Engineer: The target is the addiction module toxin RelE from Mucilaginibacter: MIYNFSISPKAIKEIQESGDWYEEKQIGLGYRFETQVAAKIESVRSNPFHYPLKGKYREANLPDFPFLILYEIDEVYKAITIASVFHTSRHPNKK

The starting antibody Fv is: VH: QVQLQQPGAELVKPGASVKLSCKASGYDFTKAIMNWVKQRPGQGLEWIGNIFPHNGKTHYNEKFKNKATLTVDTSSSTAYMQLSSLTSDDSAVYYCANNVDGVDYWGQGTLVTVSA VL: DIVMTQAAPSVPVTPGESVSISCRSSKSLLLLLRLMEVYWFLQRPGQSPQLLIYRATNRASGVPDRFSGSGSGTAFTLRISRVEAEDVGVYYCLQTLTGPFTFGAGTKLELK

Predicted structure:
Amino acid sequence: MIYNFSISPKAIKEIQESGDWYEEKQIGLGYRFETQVAAKIESVRSNPFHYPLKGKYREANLPDFPFLILYEIDEVYKAITIASVFHTSRHPNKK
Amino acid sequence: QVQLQQPGAELVKPGASVKLSCKASGYDFTKAIMNWVKQRPGQGLEWIGNIFPHNGKTHYNEKFKNKATLTVDTSSSTAYMQLSSLTSDDSAVYYCANNVDGVDYWGQGTLVTVSA
Amino acid sequence: DIVMTQAAPSVPVTPGESVSISCRSSKSLLLLLRLMEVYWFLQRPGQSPQLLIYRATNRASGVPDRFSGSGSGTAFTLRISRVEAEDVGVYYCLQTLTGPFTFGAGTKLELK
């Protein structure tokens, strides 16, 4: 069973809530948000050390939305866990 | 050759505990995550949880959090699952499974039978 | 928890036919479809499960090319062309996008 990648339940909820918020503002905007989240996660999976380490987590930004993807790597298994998807205006101590 | 060896059967009494083993060979035991899966007779598969052998970190399906305890002994390359407070609902085949270098491996399963 | 639904509990098939087995997620999660963290297993009678398809579309090592996988919307599909007697068993989908990892209930392939 290949299980070297997952998204935490917290991050799933954050993505859905933010996507719903954007979709409420404009039809199709939530879809664009989730598409960019997925594309950035694939970038993280392809090159997990590319994005800067900030304390416990690495941070990857979305190109067109003010959000950070927080993730951690277990280097022994090359296992990646997406820990949070977080709005940049919410101060880092709210990660 | 990668192998996951499990005992074929365990007969246990209600209310007791059992500790199921999964002995790994043919690879570095600390380099693959070990998963555990339940299958009741004639039923589907349920993921119980997994364990990271290099540090003992575990993840559980909430359904099994108070039933199963996953451990490893890296010196013997063996993963363990303890099932507590056994009832007839725990009668099932229990598999260990991993992935080594992109290839999926499963033990043959242990049939646990809980009977008075 | 993400529920993976295999609506058909069994599918009868004549040898040489092609069949499709479906698996649908309980949530319309674009991430599940875009990241494609869905796996297909075959369990033959009396055997342990065998991985057929990983990440929705990729055949595992040693799996014949008559097995293929695809995904669209909330639905994932395993296709078996030219079914053979050795394909008899129960087929399970599995999602690993987020914990707990969840299997579908299984679809039994039966020769007629």
């Amino acid at each position: 069973m290949i299980y070297n990648f997952s998204i935490s339940p917290k991050a799933i909820k954050e993505i859905q809530e933010s996507g719903d918020w954007y979709e409420e503002k404009q039809i199709g905007l939530g879809y664009r948000f989730e598409t960019q989240v997925a594309a950035k996660i694939e970038s993280v999976r392809s090159n997990p050390f590319h994005y800067p380490l900030k304390g416990k987590y690495r941070e990857a930004n979305l190109p067109d939305f003010p959000f950070l993807i927080l993730y951690e790597i277990d280097e022994v298994y090359k296992a990646i866990t997406i820990a949070s998807v977080f709005h940049t205006s919410r101060h880092p101590n709210k990660k | 050759q990668v192998q996951l060896q499990q005992p074929g059967a365990e007969l246990v009494k209600p209310g007791a505990s059992v500790k199921l083993s999964c002995k790994a060979s043919g690879y570095d035991f600390t380099k693959a995550i070990m998963n555990w899966v339940k299958q009741r007779p004639g039923q589907g598969l349920e993921w119980i949880g997994n364990i990271f052998p290099h540090n003992g970190k575990t993840h559980y399906n909430e359904k099994f959090k108070n039933k199963a305890t996953l451990t490893v002994d890296t010196s013997s390359s063996t993963a363990y699952m303890q099932l507590s407070s056994l009832t007839s609902d725990d009668s099932a085949v229990y598999y260990c499974a991993n992935n080594v270098d992109g290839v999926d491996y499963w033990g043959q399963g242990t049939l646990v039978t809980v009977s008075a | 928890d993400i529920v993976m639904t295999q609506a058909a509990p069994s599918v009868p098939v004549t040898p040489g036919e092609s069949v499709s087995i479906s698996c649908r997620s309980s949530k319309s999660l674009l991430l599940l479809l875009r990241l494609m963290e869905v796996y297909w297993f075959l369990q033959r009678p009396g055997q342990s499960p065998q991985l057929l398809i990983y990440r929705a579309t990729n055949r595992a090592s040693g799996v014949p090319d008559r097995f293929s996988g695809s995904g669209s919307g909330t639905a994932f599909t395993l296709r078996i062309s030219r079914v053979e007697a050795e394909d008899v068993g129960v087929y399970y989908c599995l999602q690993t996008l987020t914990g707990p990892f969840t299997f579908g209930a299984g679809t039994k392939l039966e020769l007629k």

Where do they meet?

Analyst: The light chain covers the target's helices and the strand around Ile7, while the heavy chain meets its N-terminus and Tyr77 loop. Numbering is sequential along each chain, and binder residues are marked heavy or light. All structures and binding changes here are computed, not measured. Each step is compared with the template, the best design so far.

Engineer: Would I regret ordering heavy Asp104 to Glu?

Analyst: Probably; predicted binding gets far worse. Asp hydrogen-bonds to the backbone of target Met1, whereas Glu finds no steady partner. Heavy Lys57 gains a salt bridge to Glu72, but light Leu30 and Leu31 lose helix contacts, suggesting the longer side chain shifts this template's pose.

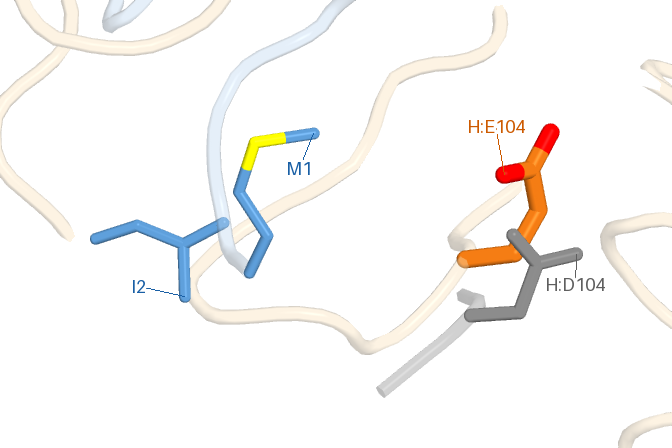
Heavy Asp104 to Glu near Met1 and Ile2, with the old side chain gray, the new orange and target residues blue. Only one of the repeated predictions is pictured each time, with dashes for its possible hydrogen bonds; the text counts only contacts that most of the models share.

Engineer: Tag heavy Phe52 to Pro with light Arg34 to Leu: better, worse or tie?

Analyst: Better, as predicted, so this becomes the template. Pro keeps the contact with target Tyr77. Leu gives up Arg's hydrogen bond and packing with Tyr31 but stays against Ala38, a nonpolar surface that may suit it. Neither substitution can be credited alone.

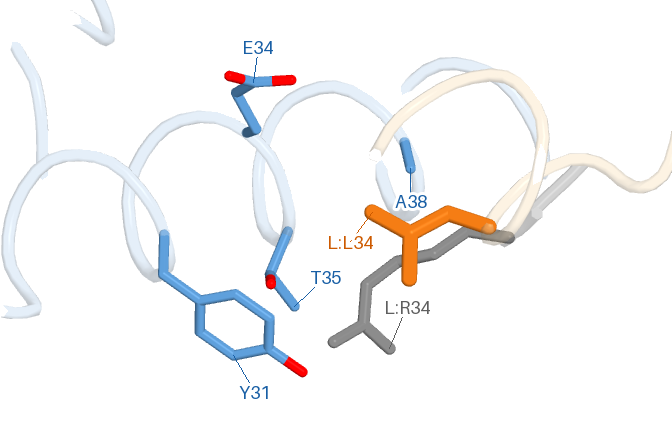
Light Arg34 to Leu beside Tyr31, Glu34 and Ala38.

Engineer: Is binding lower or higher after light Tyr54 to Phe and light Thr98 to Tyr?

Analyst: Lower, by prediction. Light position 54 has no steady contact either way. Light Tyr98 still touches target Ile12 but lacks Thr's hydrogen bond to the Ile7 backbone, and light Leu97 loses Ile12. The ring may be too bulky here.

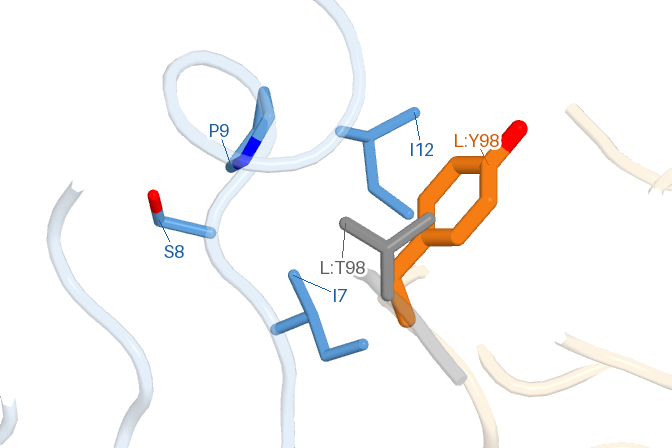
Light Thr98 to Tyr near Ile7 and Ile12.

Engineer: Is light Leu35 to Phe an order I'd regret?

Analyst: Probably; modelled binding worsens. Both residues nestle against target Phe5, Ala38, Ile41 and Glu42, but with Phe the salt bridge from light Arg55 to Glu42 disappears. The larger ring may crowd a space Leu already fills.

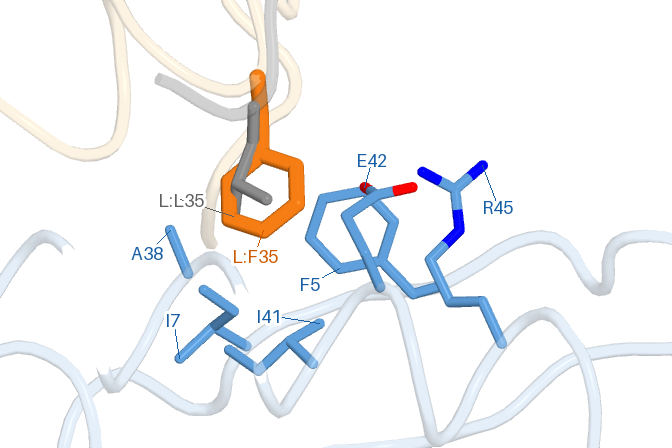
Light Leu35 to Phe among Phe5, Ala38, Ile41 and Glu42.

Engineer: Better, worse or tie for heavy Lys31 to Asn with heavy Ala32 to Val?

Analyst: Worse, in the prediction. Before and after, these positions only graze the target's Tyr77 loop, so the contacts don't explain it.

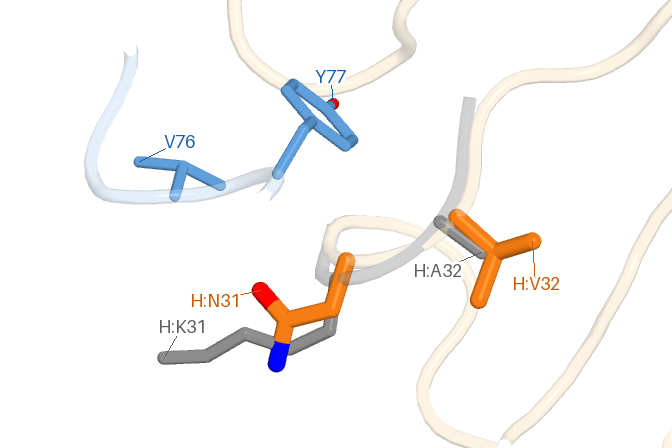
Heavy Lys31 to Asn and Ala32 to Val near Val76 and Tyr77.

Engineer: Does light Arg55 to Gln lower or raise binding?

Analyst: Neither; predicted binding is essentially the same, and the template stays. Arg pairs with target Glu42 but sits near positively charged Arg45, which Gln merely brushes. Losing an attraction and a repulsion together may cancel out.

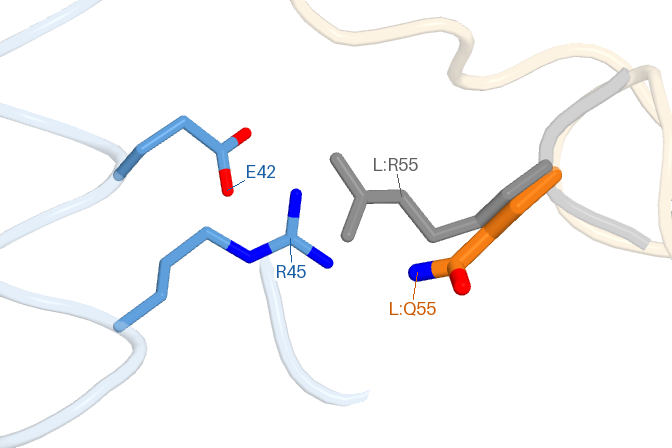
Light Arg55 to Gln beside Glu42 and Arg45.

Engineer: Would I regret heavy Lys31 to Val with light Leu31 to His?

Analyst: Probably; expected binding is far worse. The heavy position stays peripheral. Light Leu31 rests on target Ile15 and Ala38, whereas the more polar His meets Tyr31 instead. Light Leu30 and Leu97 also lose packing, which new heavy contacts at the N-terminus apparently cannot offset.

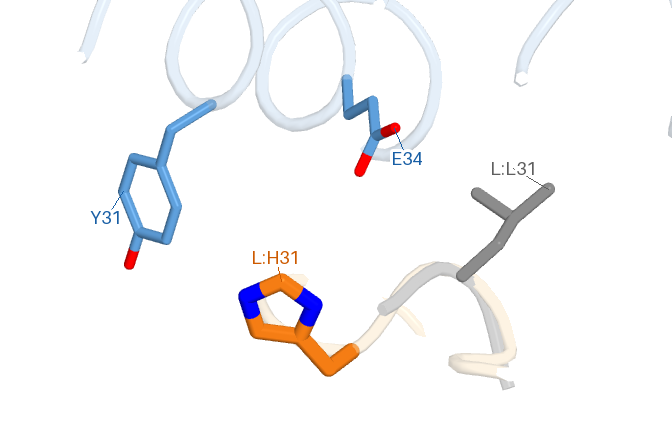
Light Leu31 to His near Tyr31 and Glu34, with the old binder laid onto the new pose.

Engineer: Which tag fits light Tyr39 to Phe with light Leu97 to Val?

Analyst: Worse, as modelled. Phe loses Tyr's contact with target Ile2. Val keeps the backbone hydrogen bond and packing with Ile7 but, being shorter, misses Ile12. Either loss could matter.

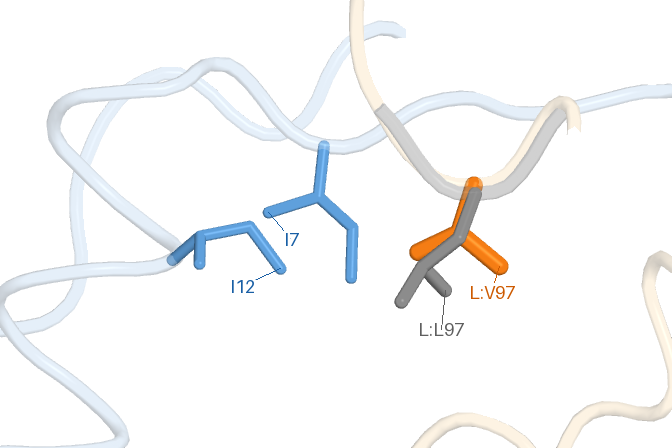
Light Leu97 to Val beside Ile7 and Ile12.

Engineer: Lower or higher after heavy His54 to Ser and light Leu33 to Ala?

Analyst: Neither; computed binding barely moves, so neither substitution is kept. Ser loses target Val76 but preserves the hydrogen bonds and packing with Tyr77, while heavy Asn35 and Asn99 gain contacts at the N-terminus. Light position 33 has no steady partner either way.

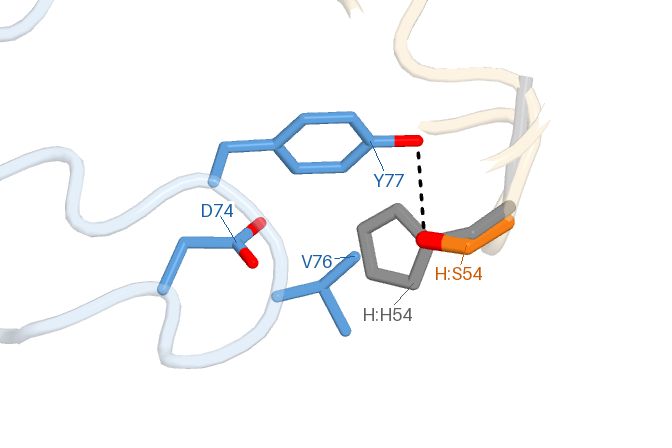
Heavy His54 to Ser near Val76 and Tyr77.

Engineer: Would I regret ordering heavy Asp104 to Glu with light Leu30 to Lys?

Analyst: No, predicted binding improves, making this the template. Here heavy Asp104 only skims target Ile2, while Glu hydrogen-bonds and packs with Tyr3, and heavy Asn99 gains Ile2 and Tyr3. Lys keeps Leu's contacts with Tyr31 and Glu34, bringing positive charge near that acid. Glu alone hurt the starting design, so its effect may depend on context, or Lys may carry the pair.

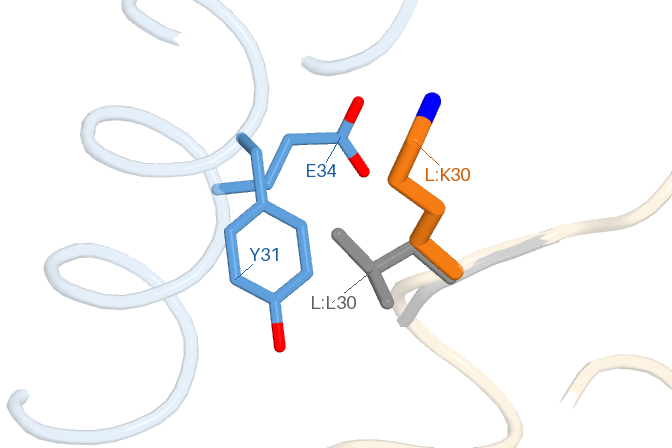
Light Leu30 to Lys beside Tyr31 and Glu34.

Engineer: Tag light Gly99 to Lys: better, worse or tie?

Analyst: Better, by prediction, and it joins the template. Gly grazes target Ile7 and Pro9, and Lys adds just a faint touch on Ser6, too little to explain the gain.

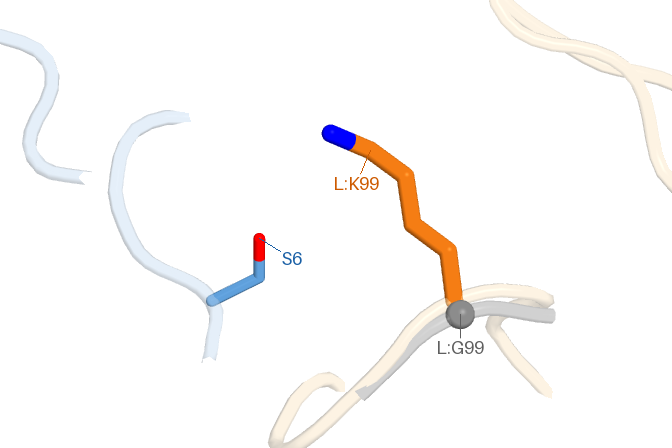
Light Gly99 to Lys near Ser6.

Engineer: Is binding lower or higher after light Leu97 to Arg?

Analyst: Far lower, as predicted, though the variant has no reliable pose to inspect. Leu lies against target Ile7 and Ile12, a greasy patch that presumably accommodates a long, charged side chain poorly.

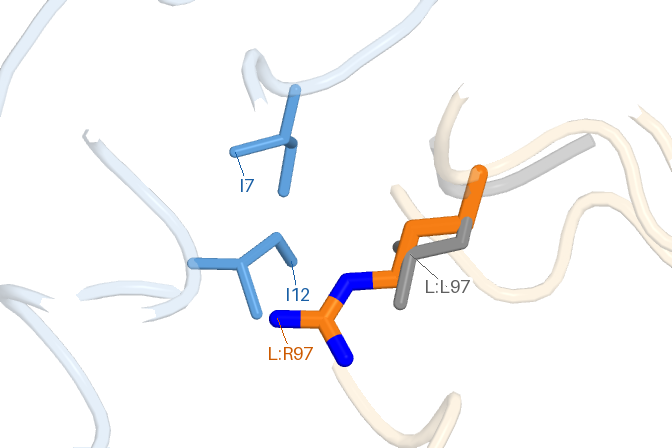
Light Leu97 to Arg near Ile7 and Ile12, with the variant laid onto the earlier design's pose.

Engineer: Would I regret light Ser28 to Asp with light Phe101 to Leu?

Analyst: Not really; modelled binding is unchanged, and the template stands. Asp, like Ser, hardly reaches target Gln16. Leu takes over Phe's contact with Tyr3, suggesting a ring is optional there.

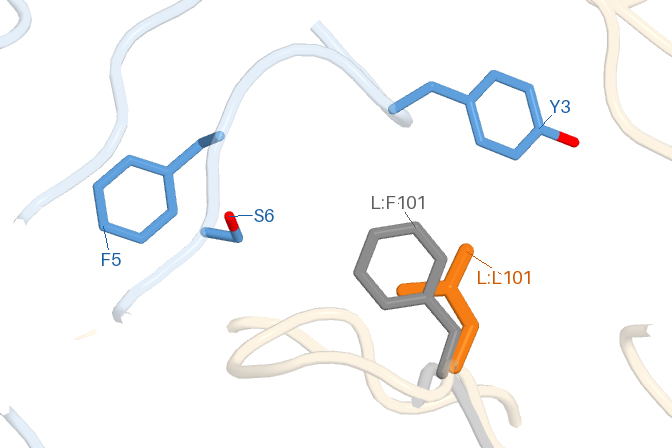
Light Phe101 to Leu near Tyr3, Phe5 and Ser6.

Engineer: Better, worse or tie for light Tyr39 to Arg with light Leu97 to Tyr?

Analyst: Far worse, in the prediction. Arg loses target Ile2. The new Tyr keeps the backbone hydrogen bond to Ile7 but none of Leu's packing on Ile7 and Ile12. Heavy Asn35 and Asn99 also lose their N-terminal contacts, so the damage looks shared across both chains.

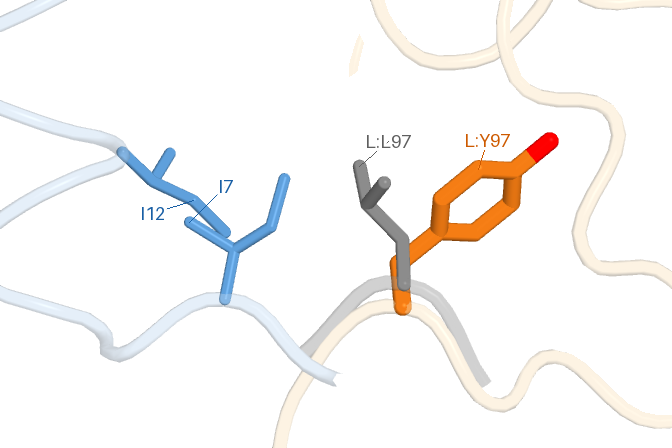
Light Leu97 to Tyr beside Ile7 and Ile12.

Engineer: Do heavy Pro53 to Val and heavy Gly102 to Trp lower or raise binding?

Analyst: They lower predicted binding sharply. Val trades packing on target Tyr77 for a backbone hydrogen bond, and Trp reaches Asn4 where Gly only brushed Met1. Despite new light contacts, heavy Thr30, Asn35 and Asn99 lose Tyr77, Tyr3 and Ile2 respectively. Added bulk may displace the heavy chain.

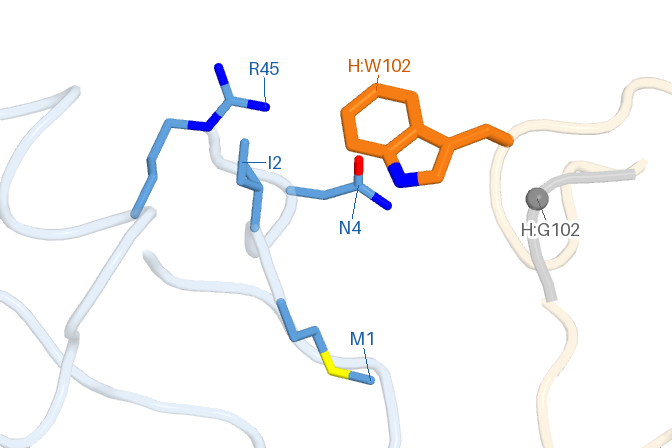
Heavy Gly102 to Trp near Met1, Ile2 and Asn4.

Engineer: Which design is best overall?

Analyst: The one carrying heavy Pro52 and Glu104 with light Lys30, Leu34 and Lys99. It has a confident modelled interface and far better predicted binding than the start: VH: QVQLQQPGAELVKPGASVKLSCKASGYDFTKAIMNWVKQRPGQGLEWIGNIPPHNGKTHYNEKFKNKATLTVDTSSSTAYMQLSSLTSDDSAVYYCANNVDGVEYWGQGTLVTVSA VL: DIVMTQAAPSVPVTPGESVSISCRSSKSLKLLLLLMEVYWFLQRPGQSPQLLIYRATNRASGVPDRFSGSGSGTAFTLRISRVEAEDVGVYYCLQTLTKPFTFGAGTKLELK

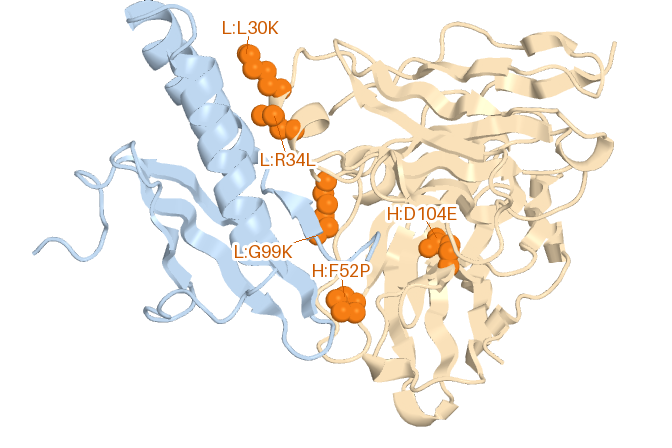
The final complex, target pale blue and binder pale orange, with changed side chains as orange spheres.

Engineer: What does this target want from a binder?

Analyst: The predictions favor leucines at light 31, 35 and 97, covering the nonpolar surface of target Phe5, Ile7, Ile12, Ile15, Ala38 and Ile41, with light Thr98 hydrogen-bonding to the Ile7 backbone. Around that core, light Lys30 and Glu37 form salt bridges with target Glu34 and Arg45, and light Lys99 helps for unclear reasons. Light Tyr39 and heavy Glu104 hold the target's Ile2 and Tyr3, while heavy prolines 52 and 53 cradle Tyr77. The predictions argue against rings or charges in place of those core leucines, and against bulk that disturbs neighboring contacts.